Biochemist: The target is hydroxymyristoyl-ACP dehydratase from Histophilus somni.

Target sequence: MQSEPVQNPIWLSETQEENVQIFRAKVPPDLCYFKGHFANFPLVPGVVELQWVKEKIDAYFGKEMQMNRIDNLKFQKFLRPNDEFELILKWEENKNRIGFQLKTEGEMCASGFVIFKNG

Starting minibinder sequence: VNLKDRMTPEEHARLERLARKVEETGRLTEEERQFVILTLLRIKDANPSERRRYVFAFPKAINRSQ

Folding the sequences together gives this model.
Amino acid sequence: MQSEPVQNPIWLSETQEENVQIFRAKVPPDLCYFKGHFANFPLVPGVVELQWVKEKIDAYFGKEMQMNRIDNLKFQKFLRPNDEFELILKWEENKNRIGFQLKTEGEMCASGFVIFKNG
Amino acid sequence: VNLKDRMTPEEHARLERLARKVEETGRLTEEERQFVILTLLRIKDANPSERRRYVFAFPKAINRSQ
């Protein structure tokens, strides 16, 4: 175990075309959220997936964005240790929102629309 | 980074009350769900042990499957 807890995925690649970014990543088997009583059937908590989404949104805009709400938030397939996944961000300028999807093997794990605060 | 550096005592108390509400009832209103989600995202740099407790307190109430 390293001196700092593992909180982030292993980012493998990224591509960007216009208003869409696609990140490929892997769930590290030593993610700090897998320790303790969940060790037999470890699953990535939904809010941890949103944490990864927020980090990439802030990077897209080059600053910490202030979120107002997350509309149409859905969680479906769970991510497990060593799963590879894609995080897809789509900036919808005319609606001042960014859509996100997390997918593994083509199946949806999470999706929603981040709405930002004015200011 | 401590939790107190990322949220007010009032926000912390509310988060604690909502954790108990979820433990007892399994339910949050949409406004409460948004508060929990946004608060947990804001404190991601706080002490991992303290934050981890709240991450696990809310997974059922946050997940709405259709």

Structural biologist: The structures are modeled, and every binding effect is predicted rather than measured.

Biochemist: Does the binder's R51K variant bind the target more tightly than the starting design?

Structural biologist: No, predicted binding is essentially unchanged. Arg51, in the binder's third helix, hydrogen-bonds to target Tyr33 and Gln51. Lysine keeps only the bond to Gln51, suggesting that the other adds little. The starting design remains our baseline.

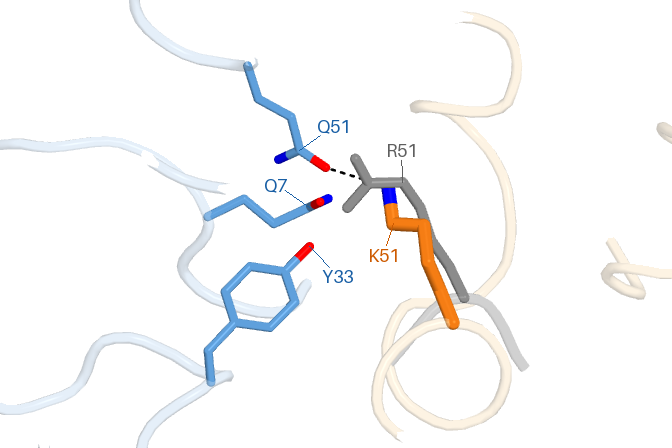
R51K beside target Gln7, Tyr33 and Gln51, with the old side chain gray, the new one orange and target residues blue. Each close-up shows one of several predicted models, with close polar atoms joined by dashes; the text goes by what most predictions agree on, which may be fewer bonds.

Biochemist: Does I62T gain or lose affinity?

Structural biologist: Neither; predicted affinity is conserved. Binder loop residue Ile62 rests against target Phe75, which the smaller, more polar threonine hardly reaches. Binder Leu41 meanwhile picks up target Val47. The baseline keeps isoleucine, although its contact looks dispensable.

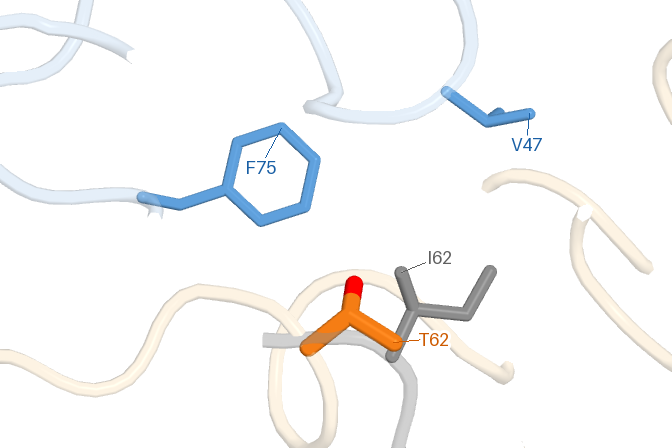
I62T with target Val47 and Phe75.

Biochemist: Does N63R sacrifice binding strength?

Structural biologist: No, predicted strength improves. In the binder's loop, Asn63 touches target Phe75. Arginine keeps that contact, reaches target Phe78 and hydrogen-bonds to the backbone of target Gln76. Its greater length plausibly helps, though contacts also change along the binder's helices. This design becomes the baseline.

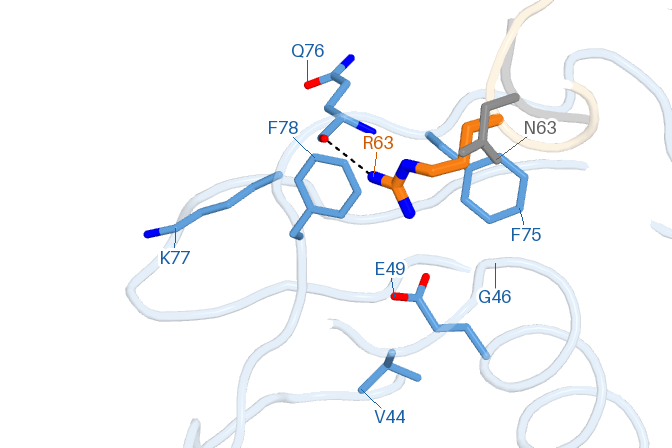
N63R with target Phe75, Gln76 and Phe78.

Biochemist: At the same position, does R63L bind more tightly?

Structural biologist: Yes, it is predicted to bind far more tightly. Leucine trades arginine's contacts for target Gly46 and Val47, a patch that probably suits a nonpolar side chain. The pose also shifts: binder Glu30 gains a salt bridge to target Arg69, while binder Arg33 leaves target Leu73. The benefit may therefore extend beyond the local contact. Leu63 is carried forward.

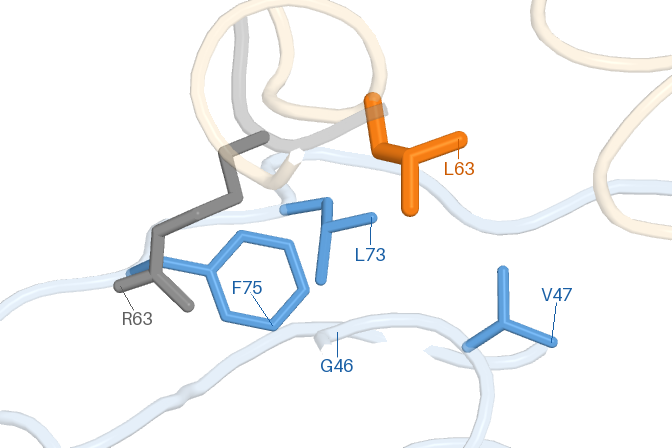
R63L near target Gly46 and Val47, with the old binder laid onto the new pose.

Biochemist: Is affinity gained or lost with P59D?

Structural biologist: It is lost, according to the prediction. Binder loop residue Pro59 has no stable target contact, whereas aspartate meets target Pro45 and hydrogen-bonds to the backbone of target Gly46. However, the pose shifts and binder Glu30 loses its salt bridge. Proline's rigidity may hold the loop in a useful shape, and the baseline retains it.

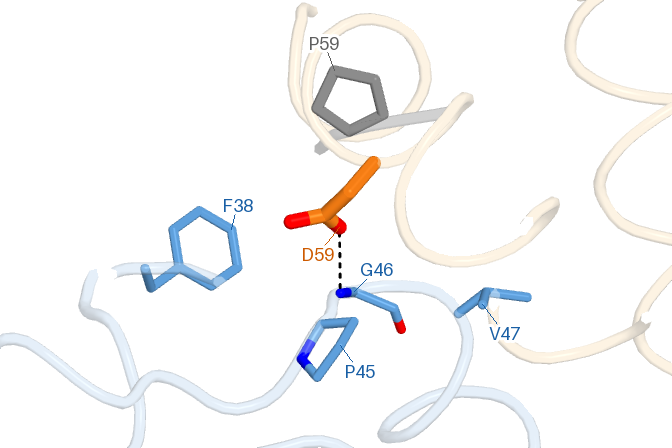
P59D with target Phe38, Pro45, Gly46 and Val47.

Biochemist: Does K60M cost any binding strength?

Structural biologist: No, computed strength is preserved. Lys60, in the binder's loop, lies against target Gly46, Phe75 and Phe78, hydrogen-bonds to the backbone of target Val44 and forms a salt bridge with target Glu49. Methionine keeps only the packing, which suggests that the charge is optional. The baseline is unchanged.

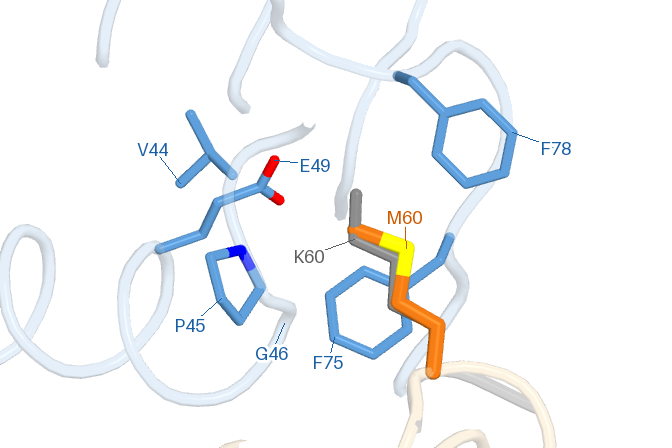
K60M with target Val44, Gly46, Glu49, Phe75 and Phe78.

Biochemist: Does E30G tighten binding?

Structural biologist: No, modeled binding is about the same. Glycine removes the salt bridge from the binder's second helix to target Arg69, but also removes a negative charge near target Asp71. The lost attraction and relieved repulsion may roughly cancel. Glu30 stays.

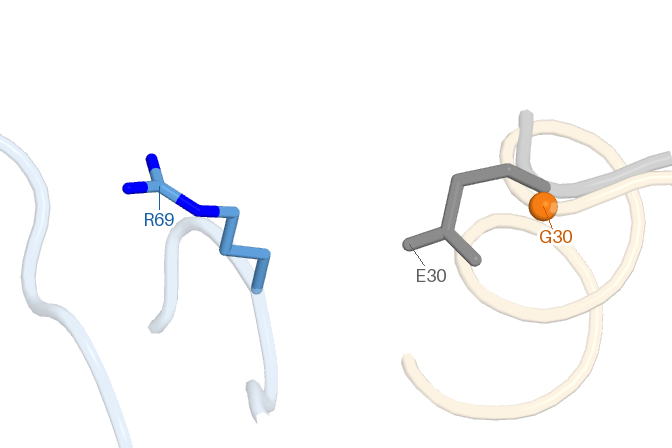
E30G with target Arg69.

Biochemist: Does the L41R design gain or lose affinity?

Structural biologist: It loses a great deal of predicted affinity. Leu41, in the binder's second helix, sits against target Leu50 and Gln51. With arginine, the binder cannot be placed reliably, so there are no new contacts to interpret. A long, charged side chain probably fits poorly where leucine was packed. The mutation is dropped.

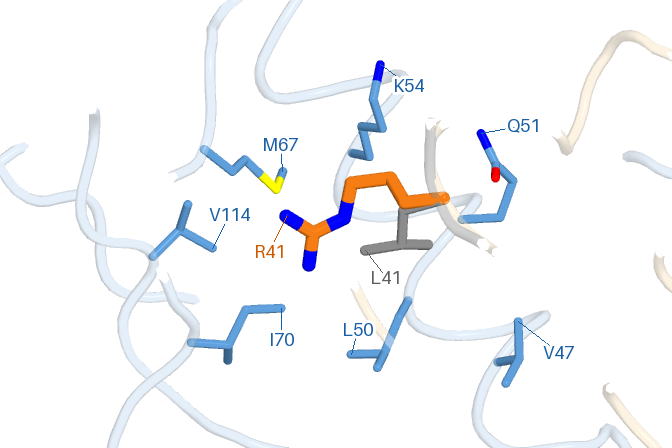
L41R laid onto the earlier design's pose, near target Leu50, Gln51 and Lys54.

Biochemist: Is binding strength sacrificed with R51Y?

Structural biologist: No, it is predicted to improve. Tyrosine keeps arginine's hydrogen bond to target Gln51, loses the one to target Tyr33, and nestles against both residues and target Val47. The backbone of binder Leu41 also gains a hydrogen bond to target Gln51. Either the added packing or the removal of charge could contribute. Tyr51 joins the baseline.

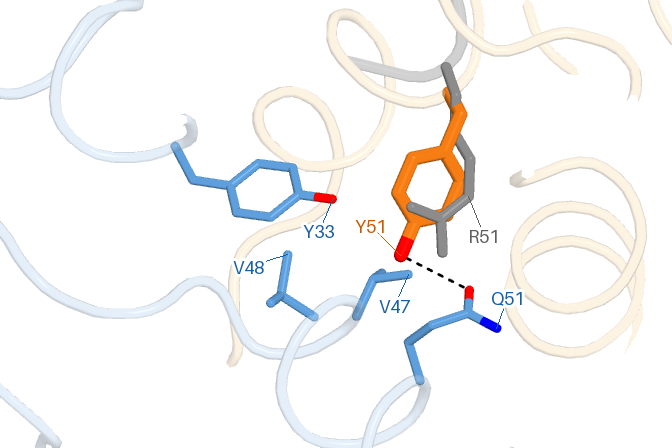
R51Y with target Tyr33, Val47, Val48 and Gln51.

Biochemist: Does E30R bind more tightly than that baseline?

Structural biologist: No, predicted binding hardly changes. Reversing the charge replaces the salt bridge to target Arg69 with two neighboring positive charges, while ending the like-charge pairing with target Asp71. That salt bridge again seems to matter little overall. The baseline stands.

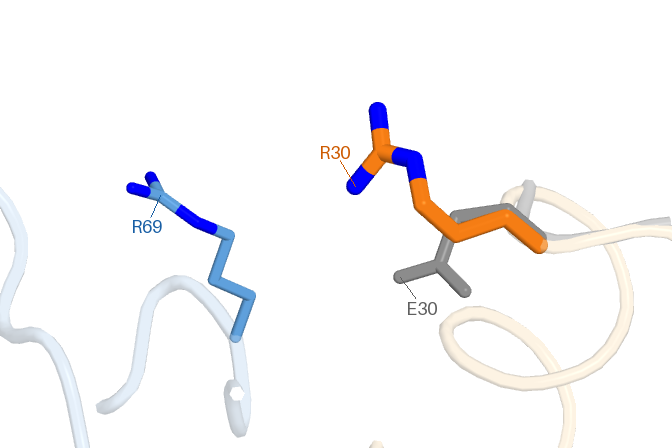
E30R with target Arg69.

Biochemist: Does Y51S raise or lower affinity?

Structural biologist: Neither; computed affinity is conserved. Serine gives up the ring's packing against target Tyr33, Val47 and Gln51 but still hydrogen-bonds to Gln51. New hydrogen bonds elsewhere, including binder Arg52 to target Gln7, may compensate. Tyrosine stays, but its advantage over arginine may owe more to being neutral than aromatic.

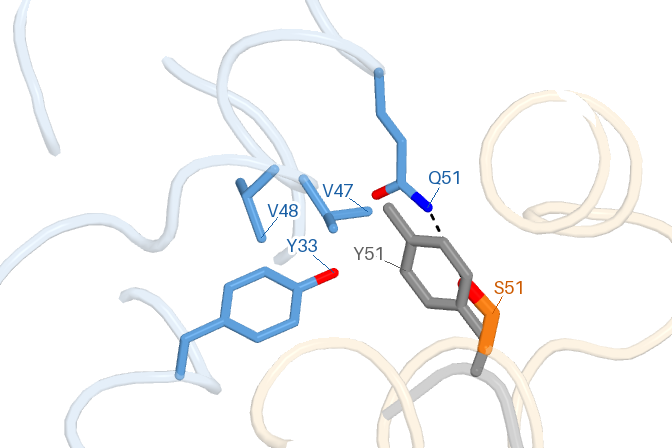
Y51S with target Tyr33, Val47, Val48 and Gln51.

Biochemist: Does L63V give up binding strength?

Structural biologist: No, strength is expected to hold. Valine touches target Phe75 instead of Gly46 and Val47, and binder Arg64 also meets Phe75. Nonpolar character may thus count for more here than the exact partner. The baseline keeps leucine.

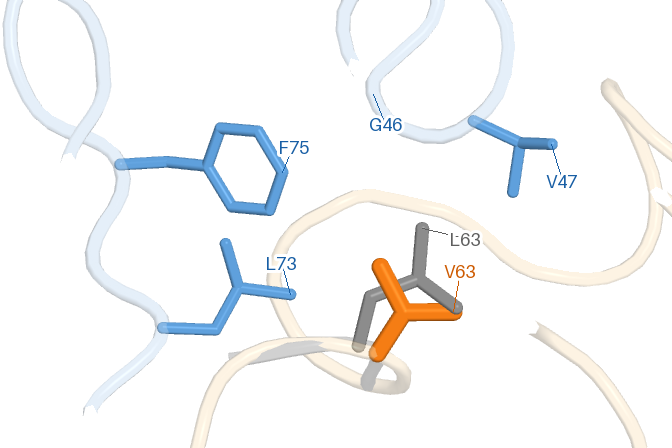
L63V with target Gly46, Val47, Leu73 and Phe75.

Biochemist: Is binding tighter with L38F?

Structural biologist: No, it is essentially unchanged in the prediction. Leu38, in the binder's second helix, contacts target Asn68 and Arg69. The larger phenylalanine also reaches target Met67 and Ile70, but binder Ile37 loses its contact with Ile70, so packing may simply be redistributed. Leu38 is retained.

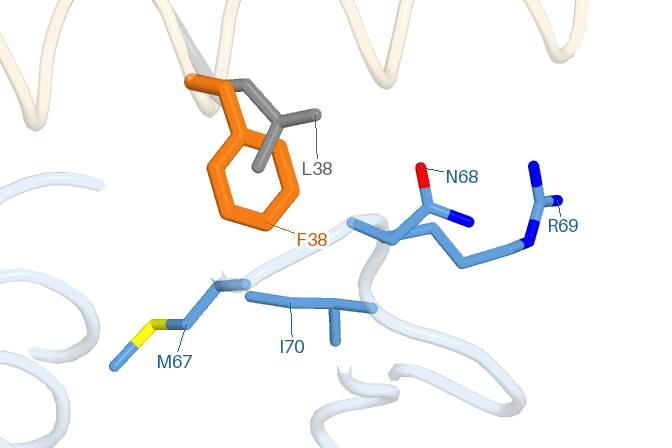
L38F with target Met67, Asn68, Arg69 and Ile70.

Biochemist: Does K60Y gain or lose affinity against the baseline?

Structural biologist: Neither; modeled affinity is maintained. Tyrosine loses the salt bridge to target Glu49 but preserves lysine's other target contacts: the backbone hydrogen bond to Val44 and the packing with Gly46, Phe75 and Phe78. As with methionine, covering this surface appears sufficient. Lys60 remains.

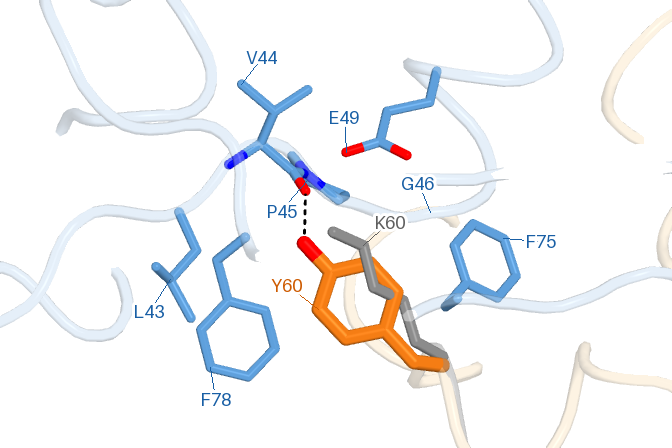
K60Y with target Val44, Gly46, Glu49, Phe75 and Phe78.

Biochemist: Does L63K sacrifice strength?

Structural biologist: Yes, predicted binding weakens. Lysine keeps target Gly46, leaves Val47, and engages target Val44, Glu49, Phe75 and Phe78. These are the partners of binder Lys60 in the baseline, so the lysines may compete for one site. Binder Glu30 and Gln34 also lose contact with target Arg69. The mutation is not kept.

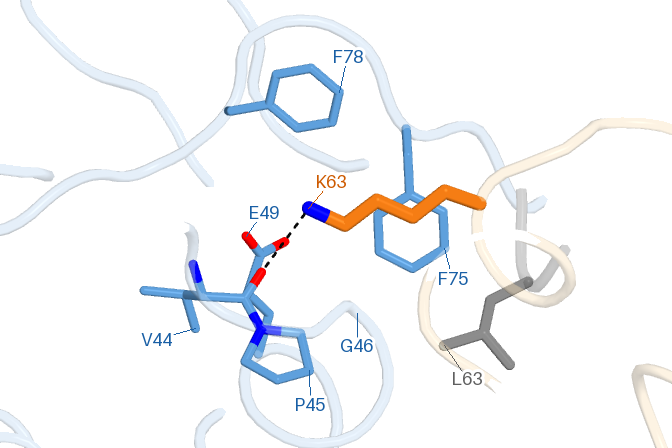
L63K near target Val44, Gly46, Glu49, Phe75 and Phe78, with the old binder laid onto the new pose.

Biochemist: Does the E30L design bind more tightly?

Structural biologist: No, computed binding is much the same. Leucine loses glutamate's attraction to target Arg69 and its repulsion from target Asp71, and finds no lasting contact of its own. As with glycine, those effects may offset each other. Glu30 stays.

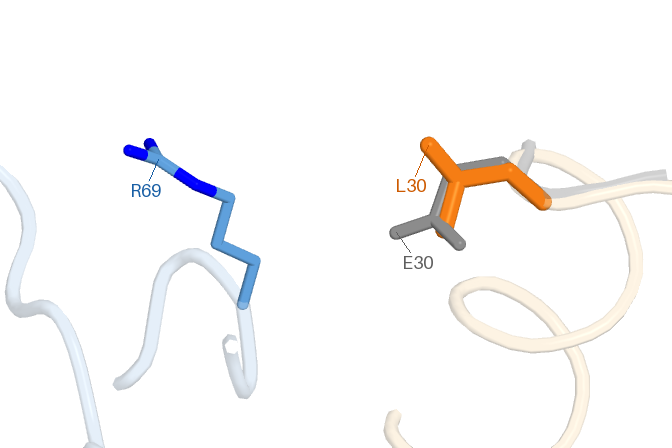
E30L with target Arg69.

Biochemist: Which design is best overall?

Structural biologist: R51Y+N63L, which has a confidently modeled interface and is predicted to bind far better than the start.

Its sequence is: VNLKDRMTPEEHARLERLARKVEETGRLTEEERQFVILTLLRIKDANPSEYRRYVFAFPKAILRSQ

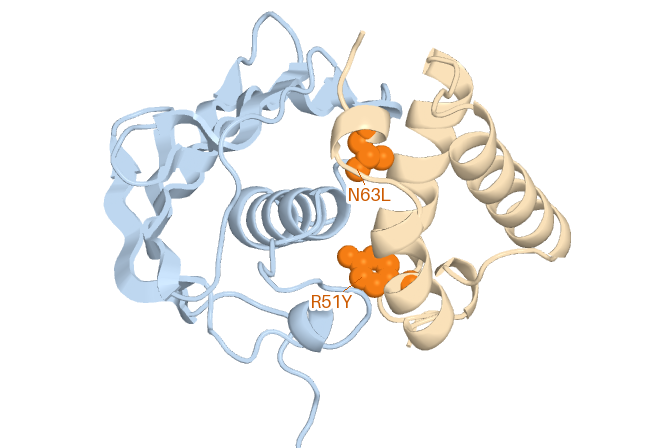
The final complex, with the target pale blue, the binder pale orange and the R51Y+N63L side chains as orange spheres.

Biochemist: What does this target want from a binder?

Structural biologist: The predictions favor leucine at binder position 41, against target Leu50 and Gln51, and a nonpolar leucine or valine at 63. At binder position 51, they favor a neutral side chain that hydrogen-bonds to target Gln51, such as tyrosine or serine. Binder position 60 accepts lysine, methionine or tyrosine, all of which cover target Gly46, Phe75 and Phe78. Binder Val55 and Phe56 also lie against target Tyr33 and Pro45, though no mutation tests their importance.

Binder positions 30, 38 and 62 tolerate the substitutions tried. The predictions argue against arginine at 41, lysine at 63 and aspartate in place of Pro59, even though the last two make new polar contacts.